# Side-chain recognition between a minibinder and a bacterial DUF1643 protein

The target was a bacterial DUF1643 domain-containing protein, and the sequence used may represent a single domain of it.

Target sequence: MIKDAIFSPCGQYRYSLSRVWDESKPYALFIGLNPSYADAENDDRTLSRCISFAKNWGYGGVYMANLFAFVHTQRHEMMKAPDPIGIDNDSHLIRLIAGAGLVVAAWGNEGRHLKRSAVVRQLLPETTMCFVLNATGEPKHPLYMKNDSVLIPLS

The site comprised two helical stretches and the loops that follow them. Against it lay a helical minibinder of 63 residues.

Starting binder sequence: MSRKKRKKFKRFKRQQKRFVKALDEILAEPEKYTHEDFDDLARRFPHRYFQELIKRLRQGILG

Predicted complex (target, then binder):
């Protein structure tokens, strides 16, 4: 399995996280709210879940990206950061979206912070999926989705 | 899916692969690209989907 992560030079922003087990197959891209503690060597629970989903759906890899690239374990600290998005985040999102076999939106209600979800929605293909839409119209975060969950269209 | 829709999808997927290669080249050395280079990119990839991504990338790199 090929493992990688792309951080800003200062280490404060994580733009992407990847696990690739079959380069001959397309990858699935999951777009969350903000980075967890996972990095090139270490998986977290969310990444492990997304790997399982992608394997079950027939993809050869997972890429994780976020609306906000600022690394912090506490969400409210990320929300208060002067620049929670990161200067290179849109460039990385554009590249990952363009190359994905599947895009899954999963950033939760807080994606509305700074109207960020509205901006990123403009980058998404019509085929973008999610697990569940919240009452707000924002896609639910993936952490507690069941193993047999099915995808629905985001729009 | 009809035969016409399948052929259109196949053409789009080929363009997507070419587009991703172009993005990789740009993102490796973004400081070397000008507005004229993005005009050329937009001509190479006329599909509306690629046009929106080019617009956003251009704004992020060049302002």
């Amino acid at each position: 399995m090929i493992k990688d992560a792309i951080f800003s030079p200062c280490g404060q922003y994580r733009y992407s996280l990847s696990r690739v087990w079959d380069e001959s197959k397309p990858y699935a891209l999951f777009i969350g709210l903000n980075p967890s503690y996972a990095d090139a060597e270490n998986d977290d629970r969310t990444l492990s879940r997304c790997i399982s989903f992608a394997k079950n759906w027939g993809y050869g890899g997972v890429y994780m990206a976020n609306l906000f690239a600022f690394v912090h374990t506490q969400r409210h600290e990320m929300m208060k950061a002067p620049d929670p998005i990161g200067i290179d985040n849109d460039s990385h999102l554009i590249r990952l979206i363009a190359g994905a076999g599947l895009v899954v939106a999963a950033w939760g209600n807080e994606g509305r912070h700074l109207k960020r979800s509205a901006v990123v929605r403009q980058l998404l293909p019509e085929t973008t999926m999610c697990f569940v839409l919240n009452a707000t119209g924002e896609p639910k975060h993936p952490l507690y989705m069941k193993n047999d969950s099915v995808l629905i269209p985001l729009s | 899916m009809s035969r016409k829709k399948r052929k259109k999808f196949k053409r789009f997927k080929r363009q997507q692969k070419r587009f991703v290669k172009a993005l990789d080249e740009i993102l490796a050395e973004p400081e070397k690209y000008t507005h004229e280079d993005f005009d050329d990119l937009a001509r190479r990839f006329p599909h509306r989907y690629f046009q929106e991504l080019i617009k956003r990338l251009r704004q992020g790199i060049l302002g």

At the outset, helix 1 of the binder rested on target R95 and A98, while helix 3 met target S91, I94, Q122, L123 and P125. Every structure and binding outcome described here was computed, and none was measured. Each variant was compared with the parent sequence, meaning the best design up to that point.

## 1. Variant E52R

E52R reversed the charge of a helix 3 residue that only grazed target Q122. In terms of predicted binding, it was a large improvement over the parent sequence, and it was carried forward. The arginine hydrogen-bonded to the backbone of target Q122 and L124, and binder R56 and L57 settled against target I94. Arginine can donate hydrogen bonds to carbonyls exposed at the end of a helix, as glutamate cannot, which probably explained the gain.

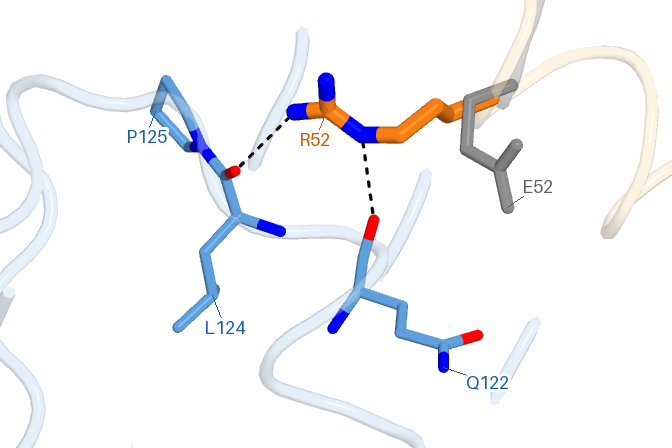
E52R beside target Q122, L124 and P125, with the old side chain in gray, the new one in orange and target residues in blue. Here and below, any dashes link polar atoms that lie close in one sampled model; the description keeps to bonds found in a majority of the models.

## 2. Variant R18L

R18L replaced a helix 1 arginine that had no lasting contact with the target. The predicted effect was a probable wash, and the edit was not kept. Leucine found no partner either, suggesting that the position lay outside the interface.

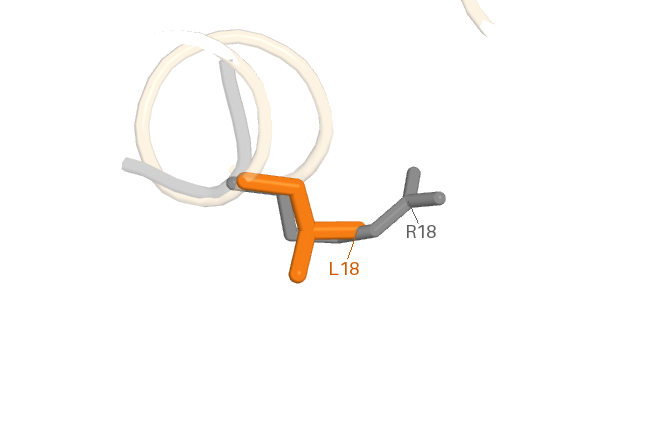
R18L, with no target residue near enough to be drawn.

## 3. Variant R52M

R52M put methionine in place of the arginine bonded to the backbone of target Q122 and L124. The computed consequence was weakened binding, so R52 stayed. Methionine lay against target Q122 and L123. Binder Y49 and R56 picked up hydrogen bonds, but R56 lost its salt bridge to target D90 and its packing on I94. A flexible nonpolar chain apparently could not stand in for a hydrogen-bond donor here.

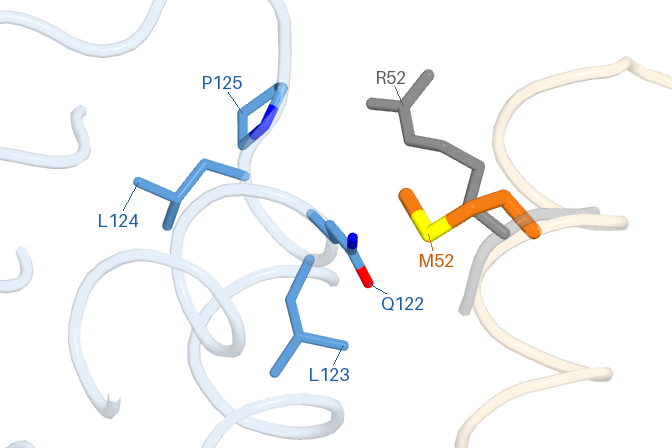
R52M with target Q122, L123, L124 and P125.

## 4. Variant L53M/R56N

L53M/R56N altered two residues of helix 3. L53 had nestled among target I94, A98 and L123, while R56 had paired with target D90 and lain across I94 and L123. With both edits made, predicted binding went down sharply, and the pair was dropped. The binder could not be placed reliably on the target. Disturbed packing and the loss of the salt bridge were both plausible causes, but their shares could not be separated.

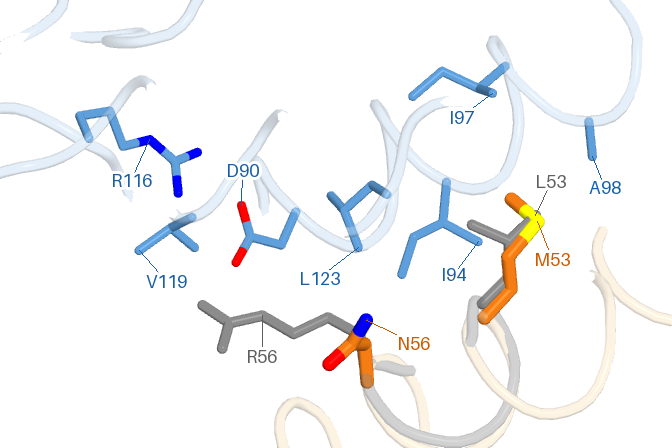
L53M/R56N with target D90, I94, I97, A98, R116, V119 and L123.

## 5. Variant R56L

R56L changed only the arginine that paired with target D90 and covered I94 and L123, close to the like charge of target R116. For modelled binding this was a large step backward, and R56 was retained. Leucine touched target Q122 and L123 but engaged neither D90 nor I94. The arginine's salt bridge and reach seemed to outweigh any repulsion from R116.

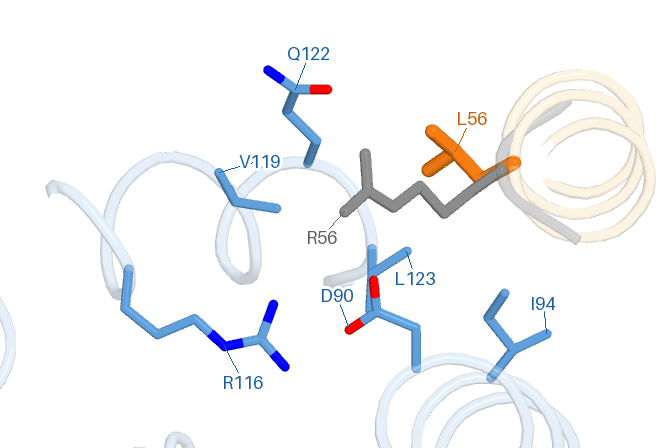
R56L with target D90, I94, R116, V119, Q122 and L123.

## 6. Variant L57I

L57I exchanged a helix 3 leucine, which rested on target S91 and I94, for its isomer. The prediction was a probable impairment, and the parent sequence stood. Isoleucine kept the contact with S91 but lost I94. Because it branches closer to the backbone, it may have been the wrong shape to span both.

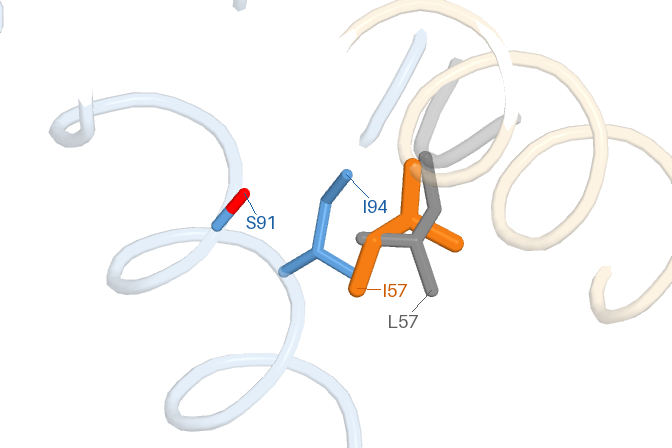
L57I beside target S91 and I94.

## 7. Variant R48F

R48F substituted an aromatic ring for the helix 3 arginine that formed a salt bridge with target E126. The consequence was weaker predicted binding, and the edit was set aside. Phenylalanine made no persistent contact. The likely cost was the removal of positive charge near an acidic loop residue, with no packing gained in return.

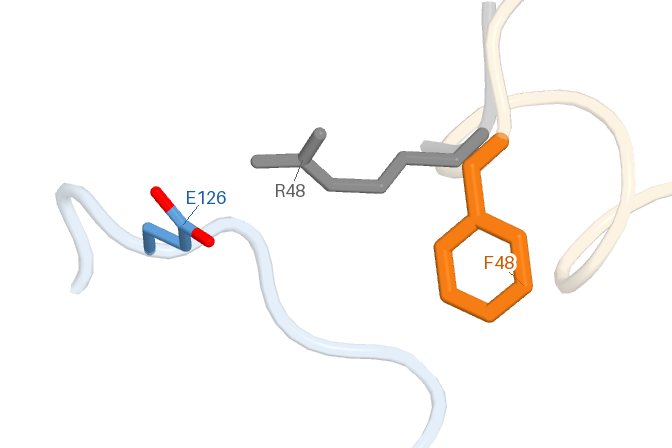
R48F beside target E126.

## 8. Variant F19D

F19D introduced an acid in helix 1, where phenylalanine had lain against target A98. With this edit, expected binding fell steeply, so F19 stayed. No dependable binding geometry emerged. Aspartate is short and costly to strip of water, making it a poor partner for an alanine methyl group, and losing the ring may also have loosened the binder's own fold.

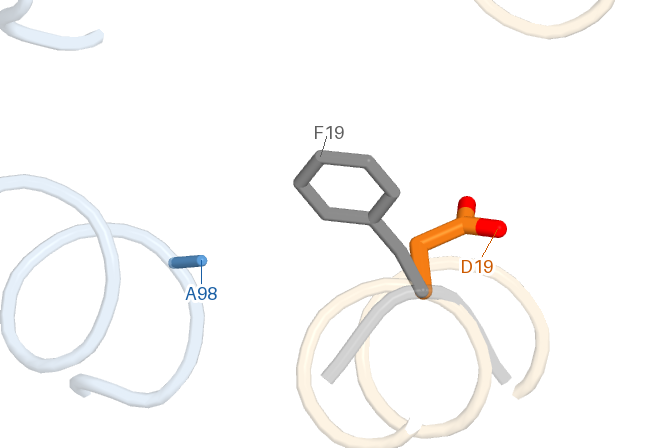
F19D near target A98, with the variant superimposed on the pose of the parent sequence.

## 9. Variant G60V/I61L

G60V/I61L changed adjacent residues late in helix 3, neither of which had consistently touched the target. In terms of computed binding, the pair improved on the parent sequence, and both edits were carried forward. V60 leaned on target D90, while L61 only brushed target S91. Added contact surface or a helix stiffened by the removal of glycine could have helped, although neither edit was tested alone.

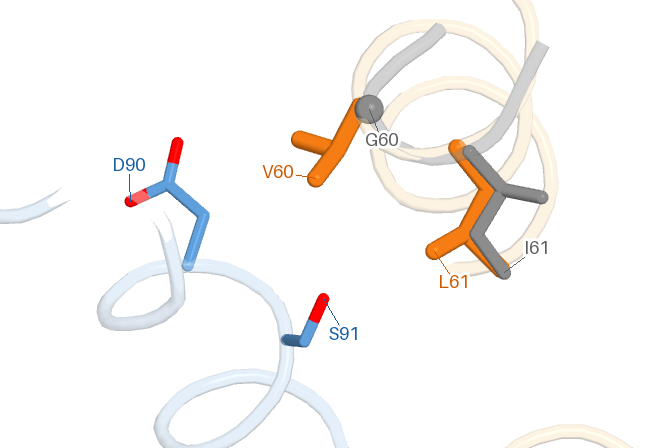
G60V/I61L beside target D90 and S91.

## 10. Variant V20D/L53V

V20D/L53V involved both contact helices. V20 had sat against target R95 and A98, and L53 against target I94, A98 and L123. The prediction pointed to a severe impairment, and neither edit was kept. The binder's position on the target became uncertain. Burying a carboxylate and shortening a central leucine could each have spoiled the nonpolar fit, so neither could be singled out.

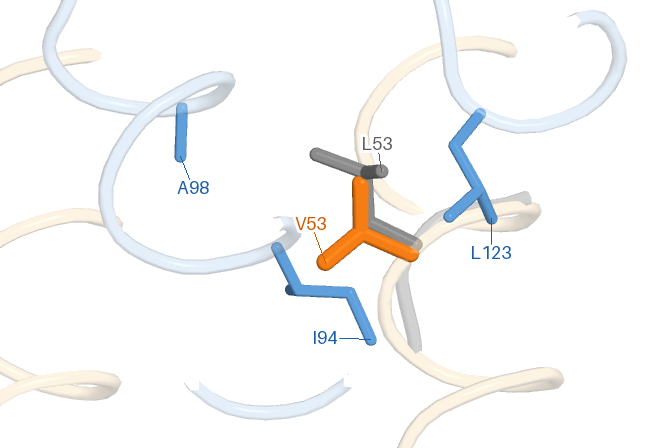
L53V near target I94, A98 and L123, with the variant overlaid on the pose of the parent sequence.

## 11. Variant L57P

L57P placed proline where leucine had contacted target S91 and I94. The modelled consequence was greatly weakened binding, and L57 remained. There was no trustworthy pose from which to read contacts. Proline lacks the amide hydrogen needed within a helix, so it probably distorted helix 3 as well as removing the leucine's packing.

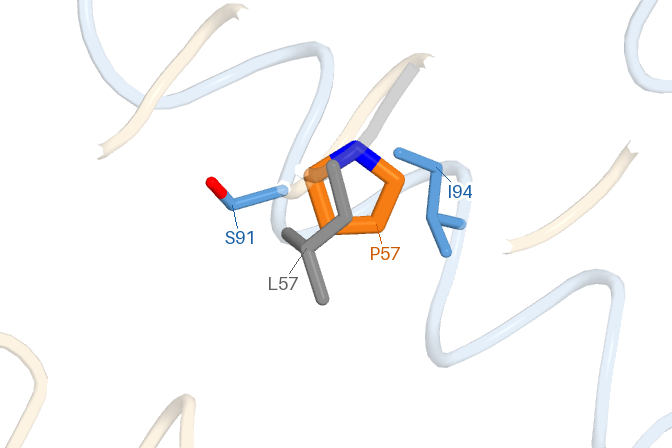
L57P near target S91 and I94, with the variant laid over the pose of the parent sequence.

## 12. Variant L53R

L53R replaced the leucine lodged among target I94, A98 and L123 with arginine. When this edit was made, predicted binding dropped a long way, and the parent sequence was unchanged. The complex had no well-defined arrangement. A charged group was probably hard to accommodate in a patch formed by hydrocarbon side chains.

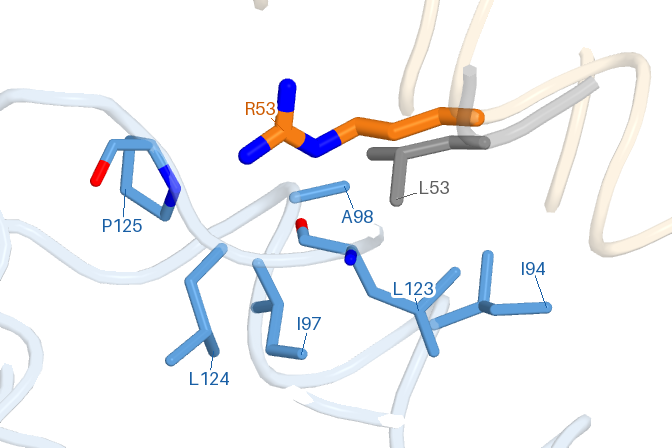
L53R near target I94, I97, A98, L123, L124 and P125, with the variant superimposed on the pose of the parent sequence.

## 13. Variant Y49L

Y49L removed a helix 3 tyrosine that lay on target P125 and hydrogen-bonded to the backbone of target I97. For predicted binding it was an improvement over the parent sequence, and it was carried forward. Leucine gave up the hydrogen bond but stayed on P125. Binder L53 now reached target I97, and binder Q16 gained packing on target G99 and a hydrogen bond to the backbone of A100. The smaller side chain may have let both helices seat more closely.

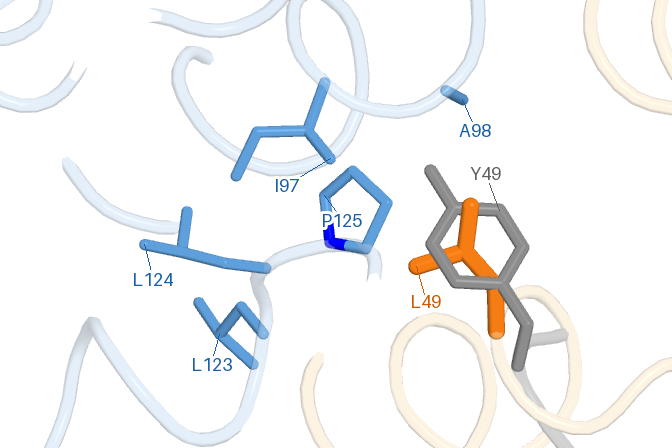
Y49L with target I97, A98, L123, L124 and P125.

## 14. Variant Q16R/L23M

Q16R/L23M altered helix 1. Q16 had bonded to the backbone of target A98 and A100 and touched G99, while L23 had rested on target R95. The computed effect was a probable impairment, and the pair was not retained. R16 contacted A98 and G99 and kept the hydrogen bond to A100, but lost the one to A98. M23 merely skimmed target I94 and R95. The missing bond, the looser packing or both could have been responsible.

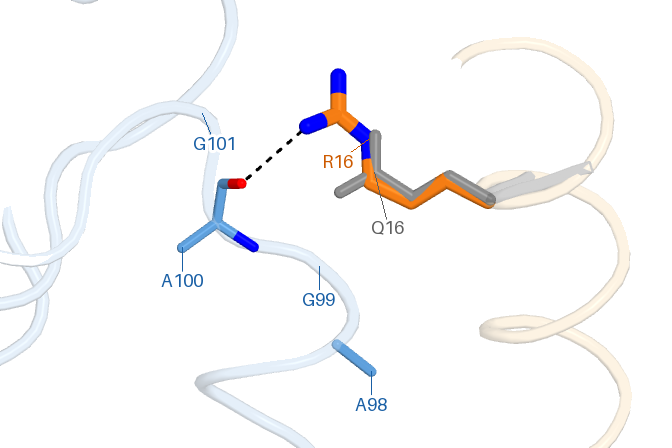
Q16R with target A98, G99, A100 and G101.

## 15. Variant K13R

K13R exchanged one basic residue for another at a helix 1 position in glancing contact with target G101. The predicted consequence was preserved binding, and K13 was left in place. Arginine came only faintly into contact with target P26, A100 and G101, as might be expected at the rim of a site.

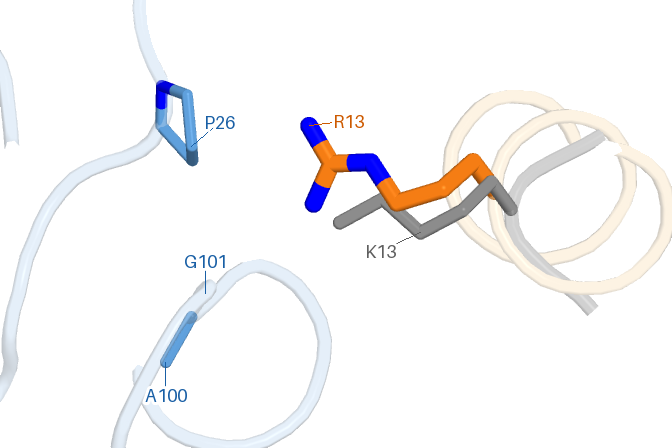
K13R near target P26, A100 and G101.

## 16. Variant F9R

F9R put a charge early in helix 1, where phenylalanine had made no sustained target contact. With this edit, modelled binding stayed put, as did the parent sequence. Arginine did not engage the target either, which probably explained why so large a chemical change mattered so little.

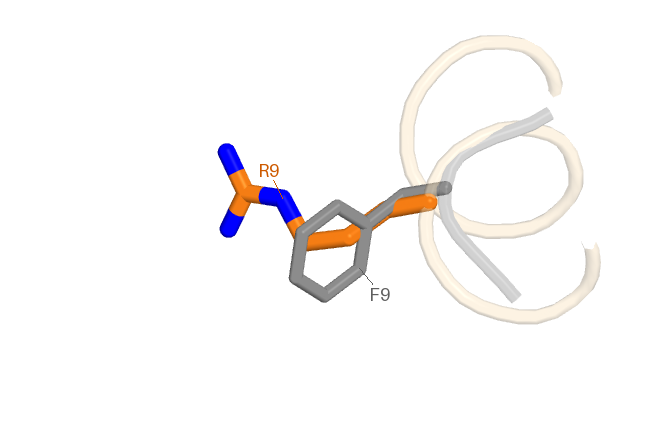
F9R, with no target residue close enough to appear.

## 17. Variant L27P

L27P substituted proline for a helix 1 leucine that lay against target R95. In terms of expected binding, it was a major step backward, and it was discarded. The binder adopted a different pose, in which P27 scarcely reached target K115. Lost packing, compounded by strain in the helix, may have undone the original arrangement.

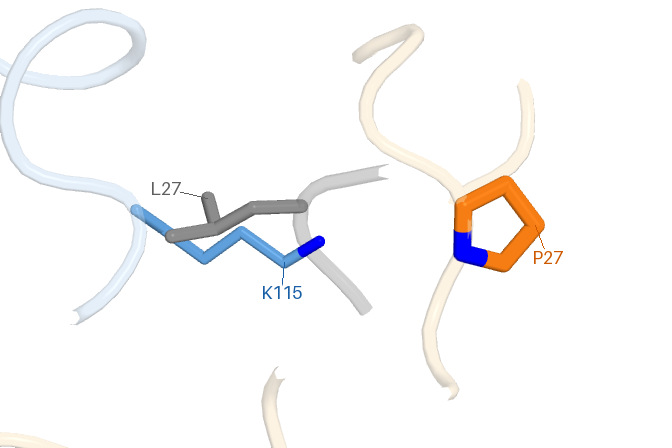
L27P near target K115, with the earlier binder superimposed on the new pose.

## 18. Variant R48K

R48K placed lysine at the position that formed the salt bridge to target E126. The prediction was a probable wash, and R48 was kept. Lysine held no stable contact with the target. Since phenylalanine had also lost the bridge and had fared worse, a positive charge in the vicinity seemed to matter more than a fixed ion pair.

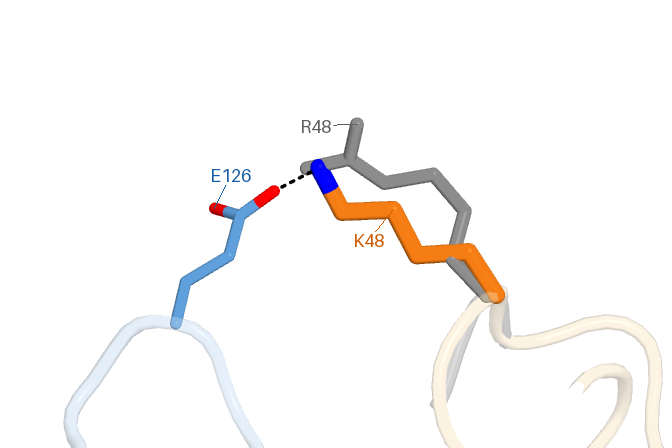
R48K beside target E126.

## 19. Variant L27Q

L27Q brought a polar amide to the position where leucine rested on target R95. The computed consequence was weakened binding, and L27 stayed. Glutamine hydrogen-bonded to the backbone of target S91 but no longer lay against R95. That bond, formed in competition with water, apparently did not repay the lost nonpolar contact.

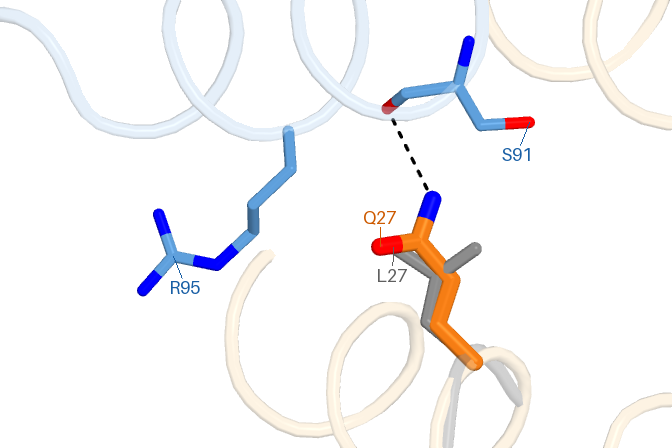
L27Q beside target S91 and R95.

## The best design and what the target wants

The best design of the series was variant 13, which differed from the start by Y49L/E52R/G60V/I61L. It ranked far above the starting binder in predicted binding, and its interface was modelled with confidence.

Final binder sequence: MSRKKRKKFKRFKRQQKRFVKALDEILAEPEKYTHEDFDDLARRFPHRLFQRLIKRLRQVLLG

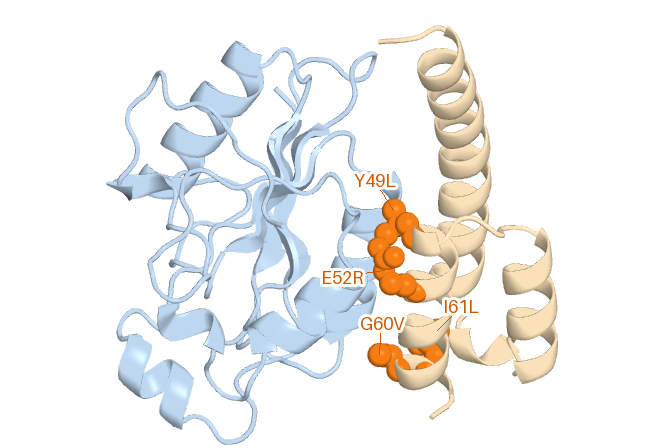
The whole final complex, with the target in pale blue, the binder in pale orange and the side chains that differ from the start as orange spheres.

The predictions favored a nonpolar center on binder helix 3, built from leucines. L53 fitted among target I94, I97, A98 and L123, L57 spanned target S91 and I94, and L49 suited target P125 better than tyrosine did. Around this center they favored basic side chains: R52 for the target backbone at Q122 and L124, R56 for target D90 and the adjoining nonpolar surface, and either arginine or lysine at position 48, near target E126. Binder V60 and L61 were favored as a pair.

On helix 1, the preferred arrangement set F19 and V20 against target A98, and V20, L23 and L27 against target R95, whose charge was met by binder D24. Binder Q16 bonded to the target backbone at A98 and A100. The evidence was most direct for F19 and L27, since Q16, V20 and L23 were changed only alongside other edits and D24 was never varied. Binder positions 9, 13 and 18 were indifferent to the edits tried.

The predictions disfavored charge in place of binder F19 or L53, proline at 27 or 57, and nonpolar replacements for the arginines at 48, 52 and 56. Even isoleucine at 57 or glutamine at 27 carried a predicted cost, suggesting that at these nonpolar contacts a well-fitting shape counted for more than hydrophobicity alone or an added hydrogen bond.